The target is the Tlde1 domain-containing protein from bacteria, and the binder is a minibinder of 91 residues.

Target sequence: MAWTYHQSTGEMYHNGELVETGYSGRMTNKNNPDRQQVKGLGPIPRGKYRIDSFNSSKGPMTIVLKPDSSNEMFGRDAFRIHGERIHGPRGWASEGCIILGPNTRWSIIRSGDRDLEVVK

Starting binder, the first parent: DERMEKVYEKLKERLKKFENEKLKVDVQLERDHMGELIIIVQLSARKEDEEKEEGILVMVYEENGELKVKAESEKIRKKIKKIVEEVAKEV

Backbone model:
Amino acid sequence: MAWTYHQSTGEMYHNGELVETGYSGRMTNKNNPDRQQVKGLGPIPRGKYRIDSFNSSKGPMTIVLKPDSSNEMFGRDAFRIHGERIHGPRGWASEGCIILGPNTRWSIIRSGDRDLEVVK
Amino acid sequence: DERMEKVYEKLKERLKKFENEKLKVDVQLERDHMGELIIIVQLSARKEDEEKEEGILVMVYEENGELKVKAESEKIRKKIKKIVEEVAKEV
Repeated sequence: MAWTYHQSTGEMYHNGELVETGYSGRMTNKNNPDRQQVKGLGPIPRGKYRIDSFNSSKGPMTIVLKPDSSNEMFGRDAFRIHGERIHGPRGWASEGCIILGPNTRWSIIRSGDRDLEVVK
Repeated sequence: DERMEKVYEKLKERLKKFENEKLKVDVQLERDHMGELIIIVQLSARKEDEEKEEGILVMVYEENGELKVKAESEKIRKKIKKIVEEVAKEV
């Protein structure tokens, strides 16, 4: 897999090399693999995703993720990779989306590598 | 950063003038991993599915007191850099 996100650490790897540590999920559910079923709070569920497209809907370089049909998504949807809040406390931008900095998101978009796997 | 916010506001004003029925211009702020404000410009062709309005990316940031521009093409980088320099004189 070209991109790999680790739920427990928030680490994003590209071709086996650590690129950045971000986060997914909120409060005590943030980066907790045992909470991926919790809508609005848990991290992005484990599984395979296609990096589909990007837009500006959740701030600049909002990357749209499409889950593979084999993923267990627990009824959760609309997962993206986007940036941190401009104002207010940091660490609160996710209800399940992956939060990463602008340089990493730029790299994801420019790489052309469209496969993402989320692991524990 | 008060300077980057002022540059952002004026740059957005200047670049939005190019927006039309075919071209969408988004100018947005973000903080990098060091907490510094940067400006992201996205120039995209308008599409029915807003999730797929990808386009051309430009980043404006400050390094050692100097405003710098990163872009996917040198042509676009130079055009945006010129506008950024003009705007910076106004703030």

Every structure and every effect on binding described here comes from a structure prediction model, not from a laboratory test.

What happens when Lys52, in a loop of the binder, is replaced by Asp, giving the variant K52D?

Prediction: Computed binding goes down, so the parent stays as it is. In the parent, the binder's Lys52 only grazes the target's Asp52, Ser53 and Phe54. Asp52 of the binder keeps no lasting contact with the target. The likely reason is charge: the substitution swaps a positive side chain for a negative one close to an acidic target residue. Nearby, the backbone hydrogen bond from the binder's Glu51 to the target's Ser53 also disappears, while the backbone of the binder's Asp32 gains one to the target's Arg90.

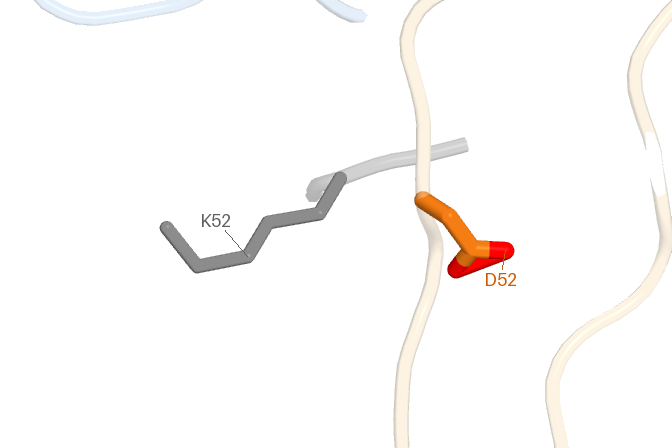
K52D with the old side chain in gray and the new one in orange, the old binder laid onto the new pose; target residues would be blue, but none is close enough to be drawn. The close-ups each come from a single predicted structure, whose polar contacts are dashed; the description keeps to bonds found in a majority of the models.

Leu57 sits in the binder's third strand. How does the parent respond to Met there, in L57M?

Prediction: The variant is predicted to bind much more weakly, and Leu57 is retained. Leu57 packs against four target residues: Phe54, Met61, Trp106 and Ile109. Met57 still reaches Met61 and Trp106 but loses Phe54 and Ile109. Both side chains are hydrophobic, so greasiness alone does not seem to be enough here; the lost packing probably matters. The binder's Asp26 also loses its contacts with the target's Ser56, and a new hydrogen bond from the binder's Lys70 to the target's Asn103 does not make up for the losses.

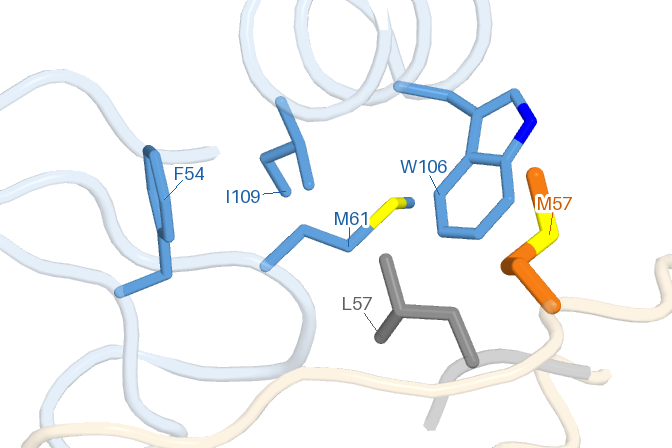
Close-up of L57M with the target's Phe54, Met61, Trp106 and Ile109.

What if the acidic Glu54, in a binder loop, becomes the basic Arg, as in E54R?

Prediction: Predicted affinity is lower, and the substitution is dropped. Glu54 of the parent packs against the target's Ser53 and Phe54, and its backbone shares a hydrogen bond with the backbone of Phe54. Arg54 holds none of this. The neighboring Glu51 of the binder loses its backbone hydrogen bond to the target's Asn55 as well. The reversed charge and the longer side chain may both disturb this loop, and this variant cannot separate the two.

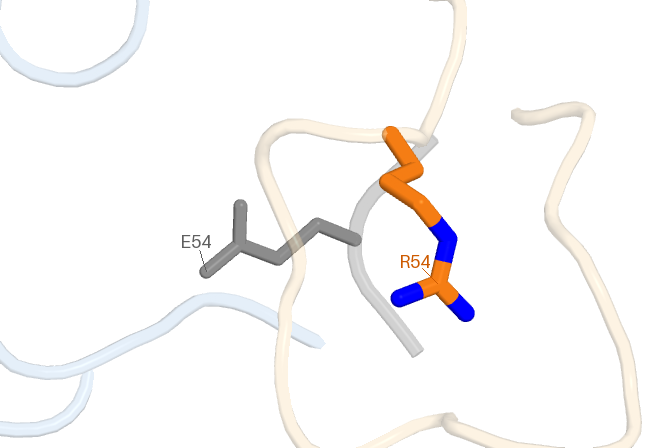
Close-up of E54R, the old binder laid onto the new pose, with no target residue close enough to be drawn.

Val87 lies in the binder's second helix. Does V87I, which adds a little hydrophobic bulk, change anything?

Prediction: Computed binding stays about the same, and the parent is unchanged. Neither Val87 nor Ile87 makes lasting contact with the target, which fits the flat result. Some contacts do shift elsewhere. The binder's Glu72 gains a salt bridge with the target's Arg110, while the binder's Asp26 and Gln42 lose packing against the target's Ser56 and Asn55. With the outcome level, none of these shifts can be read as decisive.

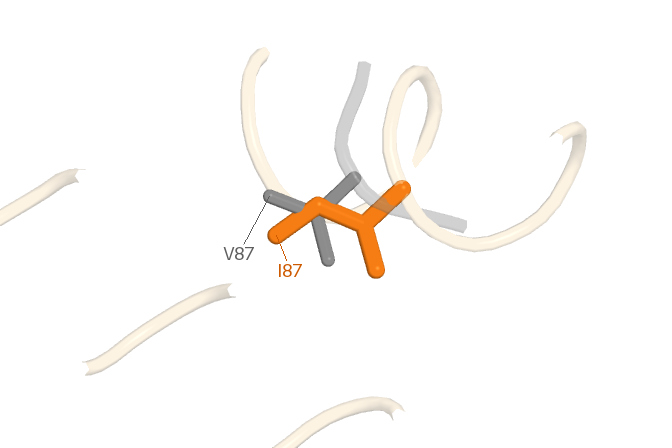
Close-up of V87I, with no target residue close enough to be drawn.

Back at loop position 54, how does Lys do in place of Glu, in E54K?

Prediction: The variant is predicted to bind more weakly, so Glu54 remains. As with Arg, the new basic side chain has no steady contact with the target, and the packing on Ser53 and Phe54 is gone along with the backbone pairing to Phe54. The binder's Glu51 also loses its backbone hydrogen bond to the target's Asn55 and its salt bridge with the target's Arg80. The binder's Glu72 gains a salt bridge with Arg110, yet binding still falls. Two basic residues have now given the same result, which suggests that a positive charge does not suit this spot.

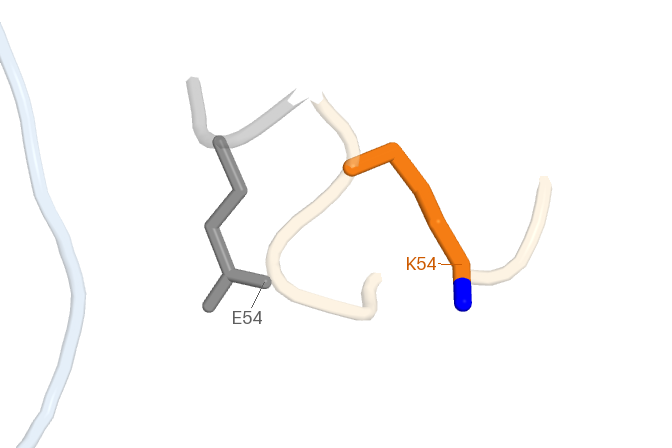
Close-up of E54K, the old binder laid onto the new pose, with no target residue close enough to be drawn.

Gly55, in the same binder loop, has no side chain. What does a large aromatic one do there, in G55Y?

Prediction: Predicted binding is far weaker, and Gly55 is kept. Glycine merely brushes the target's Phe54. The backbone of Tyr55 forms a new hydrogen bond to the target's Arg110, and the binder's Arg31 now packs against the target's Ile86. Even so, the binder's Gln42 loses its packing on Phe54 and Asn55, and Asp26 loses its packing on Ser56. A plausible reading is that the loop has little room for a bulky side chain.

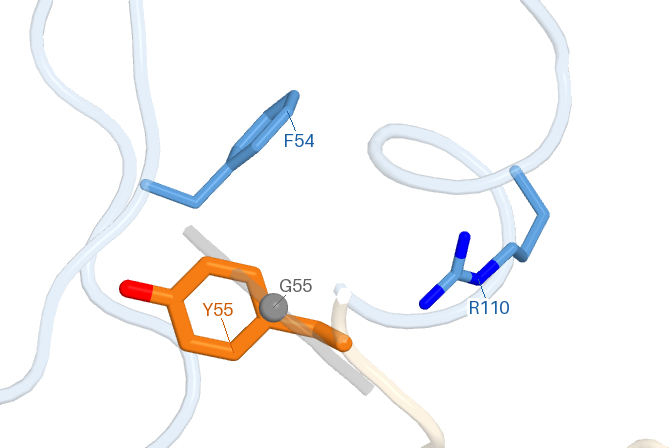
Close-up of G55Y with the target's Phe54 and Arg110.

Suppose Leu57 is trimmed to a much smaller hydrophobic residue, in L57A. Is the parent hurt?

Prediction: Yes, computed binding goes down, and Leu57 stays. Ala57 still packs against the target's Met61 and Trp106 but no longer against Phe54 or Ile109, the same two contacts that Met loses. The smaller side chain probably fills less of this hydrophobic patch. The binder's Gln42 gains hydrogen bonds to the backbone of the target's Asn55 and Met61, without rescuing the variant. Ala costs less than Met did, although the listed contacts at position 57 are the same; the contacts do not explain that difference.

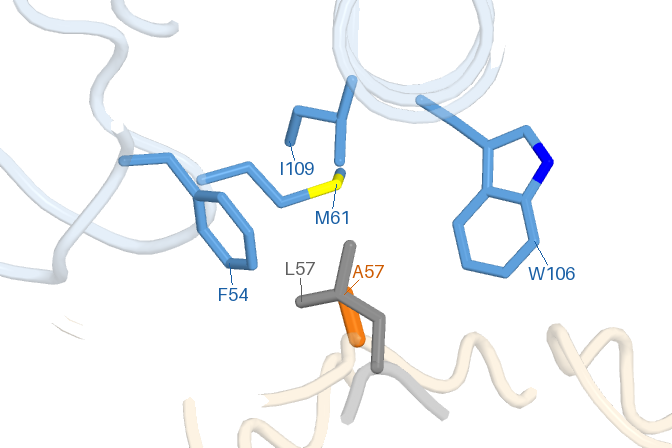
Close-up of L57A with the target's Phe54, Met61, Trp106 and Ile109.

Ala71 is in a binder loop. What does adding a small polar group do, in A71S?

Prediction: The variant is predicted to bind more tightly, and A71S is carried forward, so the parent now has Ser71. The direct contacts say little about why. Ala71 grazes the target's Trp106 and Arg110, and Ser71 grazes only Trp106. Elsewhere, the binder's Glu72 forms a salt bridge with Arg110 and Gln42 gains a hydrogen bond to the backbone of Met61, while Gln42 loses packing on Phe54 and Asn55. The salt bridge is not a safe explanation, since it also appeared in V87I, which was level, and in E54K, which was weaker.

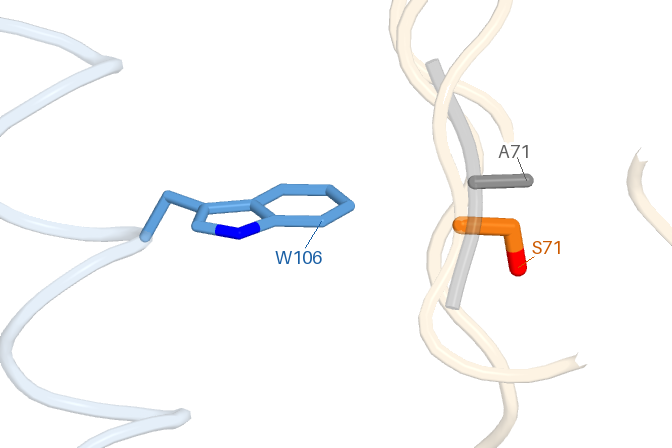
Close-up of A71S with the target's Trp106.

With Ser71 in the parent, does it matter if Ile40, in the binder's second strand, becomes the slightly smaller Val, in I40V?

Prediction: Hardly at all; predicted affinity is about the same, and the parent keeps Ile40. Both side chains pack against the target's Pro60 and Met61. They are close in size and equally nonpolar, which probably explains the level result. The binder's Met59 picks up packing on the target's Pro102, with no clear benefit.

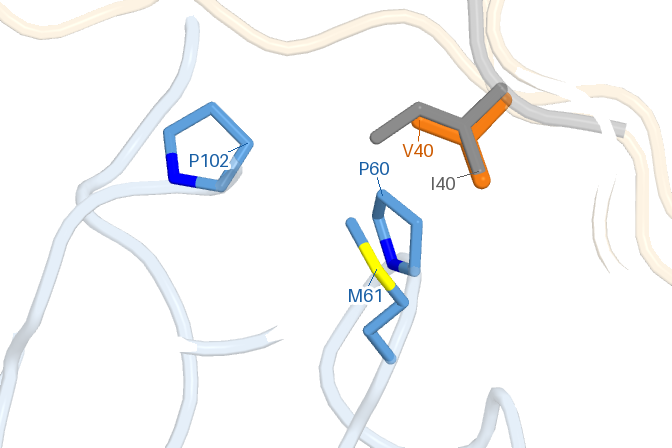
Close-up of I40V with the target's Pro60, Met61 and Pro102.

What if position 57 receives a negative charge, in L57E?

Prediction: Predicted binding is far weaker, and Leu57 is retained. The model does not settle on a trustworthy way for this variant to sit on the target, so no new contacts can be described. The parent's Leu57 packs against the target's Phe54, Met61, Trp106 and Ile109. A charged side chain is likely a poor match for so hydrophobic a set of neighbors.

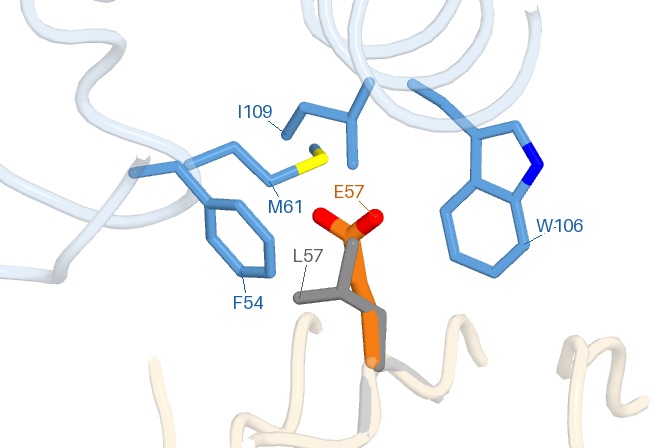
Close-up of L57E laid onto the earlier design's pose, with the target's Phe54, Met61, Trp106 and Ile109.

Glu72 is a loop residue of the binder. Can a short, uncharged Ser stand in for it, in E72S?

Prediction: Not without a cost: the variant is predicted to bind more weakly, and Glu72 stays. In the current parent, Glu72 packs against the target's Arg110 and forms a salt bridge with it. Ser72 only skims Arg110 and Trp106. Ser carries no charge, so the loss of attraction to a basic partner is a reasonable explanation. The binder's Gln42 regains packing on the target's Phe54, but Glu30 loses its packing on Pro60.

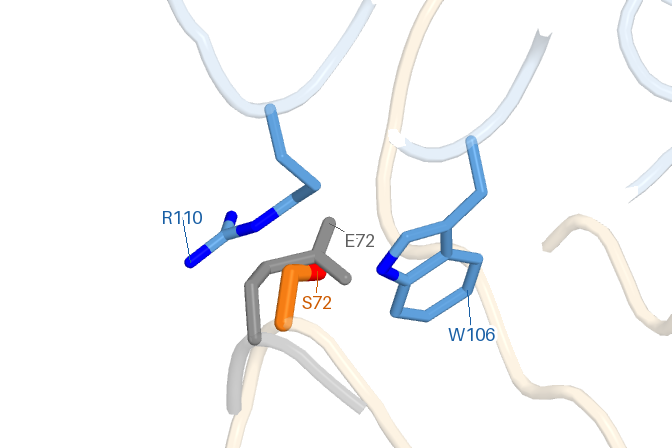
Close-up of E72S with the target's Trp106 and Arg110.

Would a branched hydrophobic residue suit position 55 better than the aromatic one did, in G55I?

Prediction: No, computed binding again drops a long way, and the parent keeps Gly55. Ile55 does pack against the target's Phe54, a contact that glycine barely has. Yet the binder's nearby Glu51 loses its backbone hydrogen bonds to the target's Ser53 and Asn55, together with its packing on Val64. Since Tyr and Ile both fail badly, side-chain bulk in this loop is the likely problem, and one added hydrophobic contact does not pay for it.

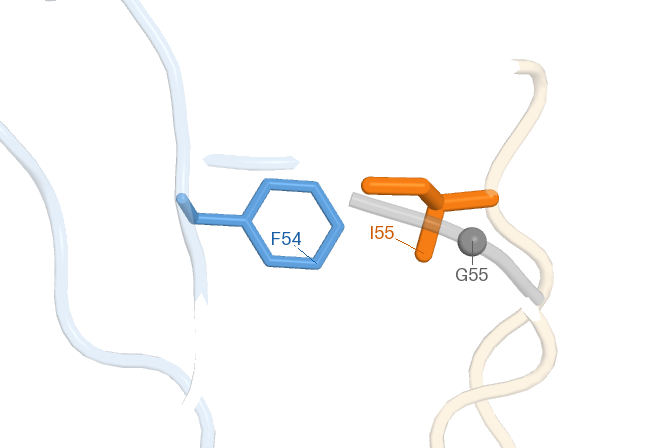
Close-up of G55I with the target's Phe54.

Lys12 sits in the binder's first helix. What follows from reversing its charge, in K12E?

Prediction: Predicted binding is stronger, and K12E is carried forward, so the parent now holds both Ser71 and Glu12. Neither Lys12 nor Glu12 touches the target steadily, so any effect has to be indirect. The modelled interface does shift: the binder's Lys24 gains a hydrogen bond to the target's Ser56, His33 packs against Glu20, and Ile40 adds packing on Pro102, while Gln28 and Glu30 lose packing on Gly59 and Pro60. The contacts do not show how a change in the helix would cause this.

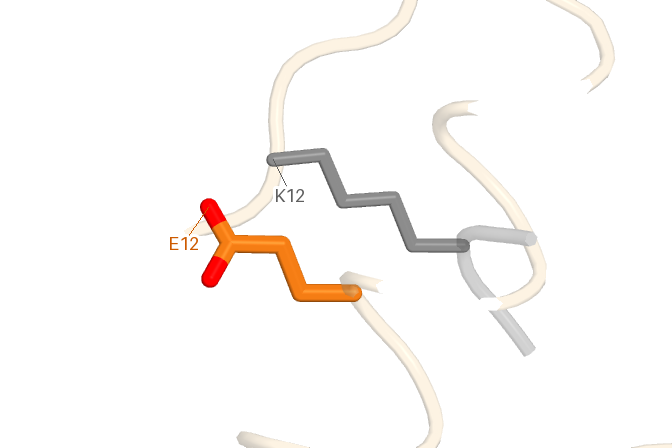
Close-up of K12E, with no target residue close enough to be drawn.

Now that the parent carries both substitutions, how does position 57 take His, a polar ring, in L57H?

Prediction: The variant is predicted to bind much more weakly, and Leu57 stays put. His57 keeps packing on the target's Met61, Trp106 and Ile109 but loses Phe54. Around it, the binder's Gln42 also lets go of Phe54, Glu51 loses packing on Val64, and Glu54 loses packing on Ser53. Wherever the model gives a pose for a replacement at 57, contact with Phe54 is missing, so that contact probably matters.

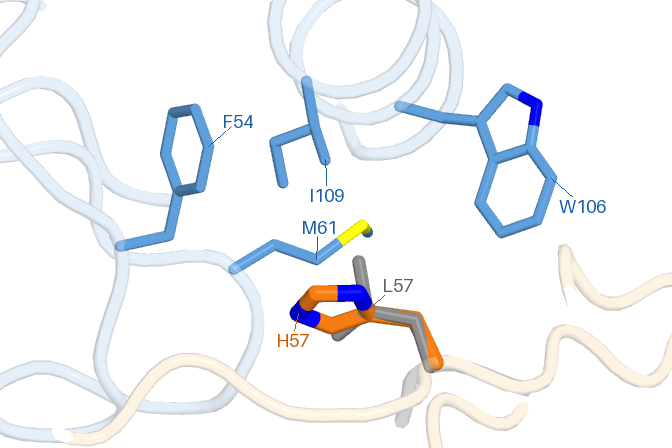
Close-up of L57H with the target's Phe54, Met61, Trp106 and Ile109.

Glu5 is in the binder's first helix. Does shortening it while keeping the charge, in E5D, make a difference?

Prediction: Computed binding holds about level, and the parent is unchanged. Glu5 lightly touches the target's Ile86 and His87, and Asp5 lightly touches only His87. With the charge preserved and so little contact to begin with, a small effect is what one would expect. The binder's Gln42 loses a hydrogen bond to the backbone of the target's Asn55, without a visible penalty.

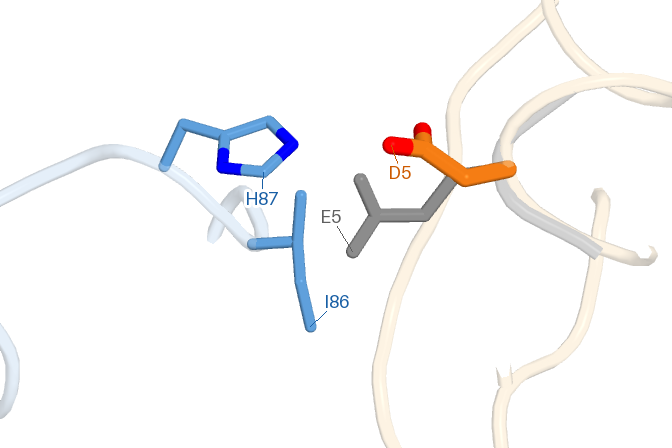
Close-up of E5D with the target's Ile86 and His87.

Basic residues have been tried at loop position 54. What about an aromatic one, in E54Y?

Prediction: Predicted affinity is far lower, and Glu54 is kept. In the current parent, Glu54 packs against the target's Ser53 and Phe54, pairs with Phe54 backbone to backbone, and adds a side-chain hydrogen bond to that same backbone. Tyr54 has no steady contact with the target. The binder's Lys24 and Asp26 also lose contacts with the target's Ser56. An uncharged, bulky ring seems unable to replace what the acid does here.

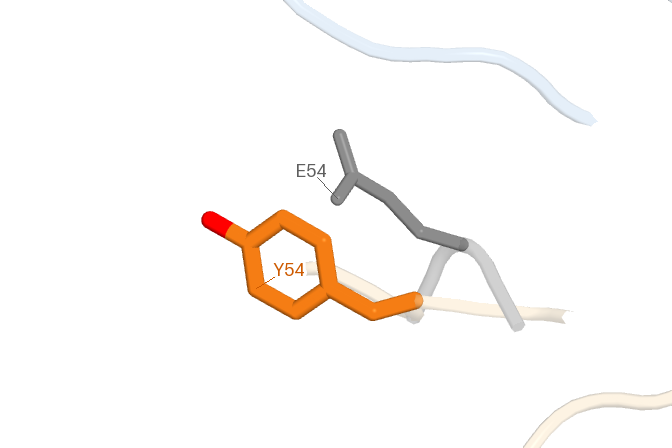
Close-up of E54Y, the old binder laid onto the new pose, with no target residue close enough to be drawn.

Leu29 lies in the binder's first strand. What does an acidic side chain do in its place, in L29D?

Prediction: Computed binding goes down, so Leu29 remains. Leu29 packs against the target's Ile86, whereas Asp29 merely brushes Pro60. Putting a charge where two hydrophobic side chains met is the probable cause. The binder's His33 also loses its packing on the target's Glu20.

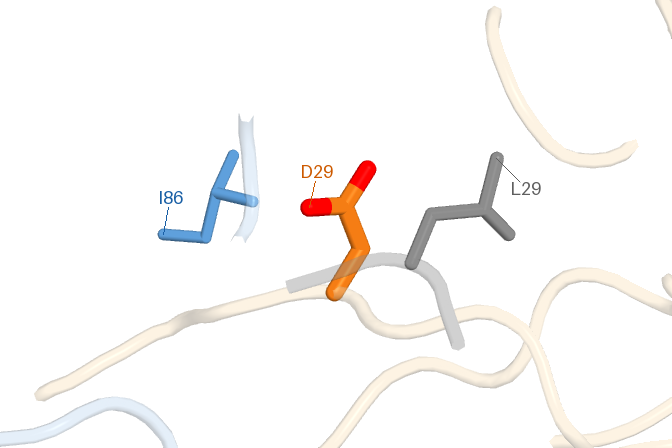
Close-up of L29D with the target's Ile86.

Does position 54 accept an aromatic ring without the hydroxyl group, in E54F?

Prediction: It does not; the variant is predicted to bind much more weakly, and the parent keeps Glu54. Phe54 of the binder only skims the target's Arg114, and all of Glu54's contacts with the target's Ser53 and Phe54 are lost. Tyr and Phe give equally poor results, so the hydroxyl group is unlikely to be the issue. The binder's Lys24 loses its hydrogen bond to Ser56, and Ile40 loses its packing on Pro102.

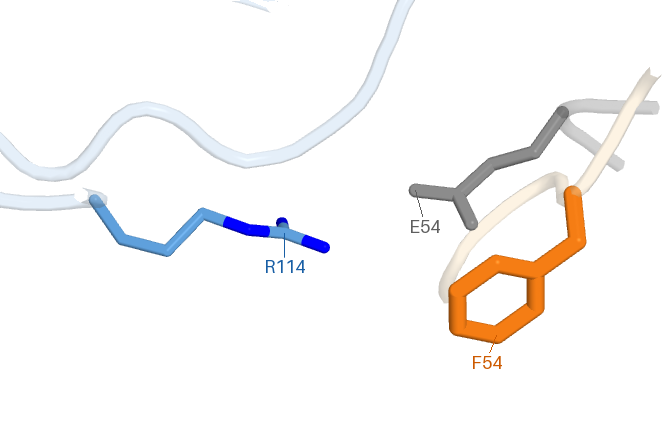
Close-up of E54F, the old binder laid onto the new pose, with the target's Arg114.

Finally in this loop, what happens when the acidic Glu51 gives way to a large aromatic residue, in E51W?

Prediction: Predicted binding is far weaker, and Glu51 is retained. Glu51 forms a salt bridge with the target's Lys66, packs on Val64, and makes backbone hydrogen bonds to Ser53 and Asn55, all despite sitting near the like-charged Asp52. Trp51 keeps no steady contact. It cannot form the salt bridge, which probably accounts for part of the loss. The damage spreads to neighbors: the binder's Lys52 loses its salt bridge with the target's Asp52, and Glu54 loses its backbone pairing with Phe54.

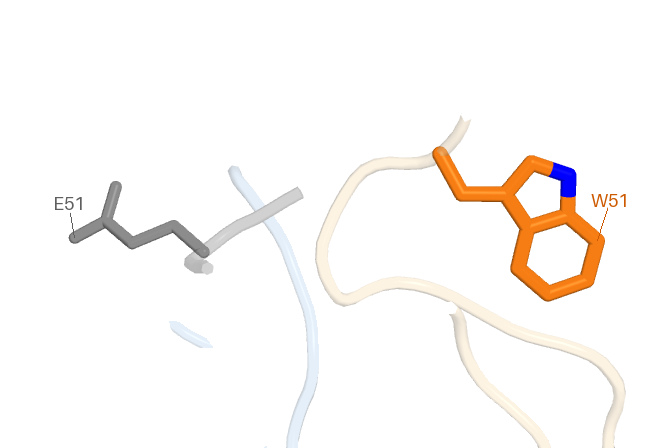
Close-up of E51W, the old binder laid onto the new pose, with no target residue close enough to be drawn.

Which design stands as the overall best? It is the parent carrying A71S + K12E, predicted to bind far more tightly than the starting binder.

Final binder sequence: DERMEKVYEKLEERLKKFENEKLKVDVQLERDHMGELIIIVQLSARKEDEEKEEGILVMVYEENGELKVKSESEKIRKKIKKIVEEVAKEV

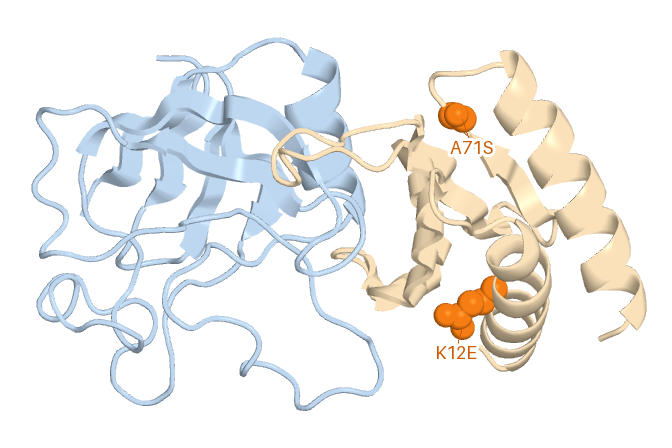
The whole final complex, with the target in pale blue, the binder in pale orange, and the side chains that differ from the start as orange spheres.

What, then, does this target want from a binder?

The predictions favor a hydrophobic Leu at binder position 57, set against the target's Phe54, Met61, Trp106 and Ile109. Met, Ala, Glu and His all weaken computed binding there. Position 29 also favors a hydrophobic residue, facing Ile86, and an acid is best avoided. At position 40, Ile and Val serve about equally well against Pro60 and Met61.

The loop from 51 to 55 is exacting. Glu51 suits the target's Lys66, although Trp is the only replacement tried. Lys52 lies near the target's Asp52, so an acid is a poor choice. Glu54 outperforms both basic and aromatic residues. Gly55 should stay small, since Tyr and Ile are both predicted to be very costly. Farther along, Glu72 suits the basic Arg110 better than Ser does.

Positions 5 and 87 tolerate the conservative changes tried. Ser71 and Glu12 are each favored, but their contacts do not explain why, so they are better treated as useful observations than as general rules. Other modelled contacts, such as the salt bridge between the binder's Glu30 and the target's Arg105, look sensible to preserve, but no substitution has tested them.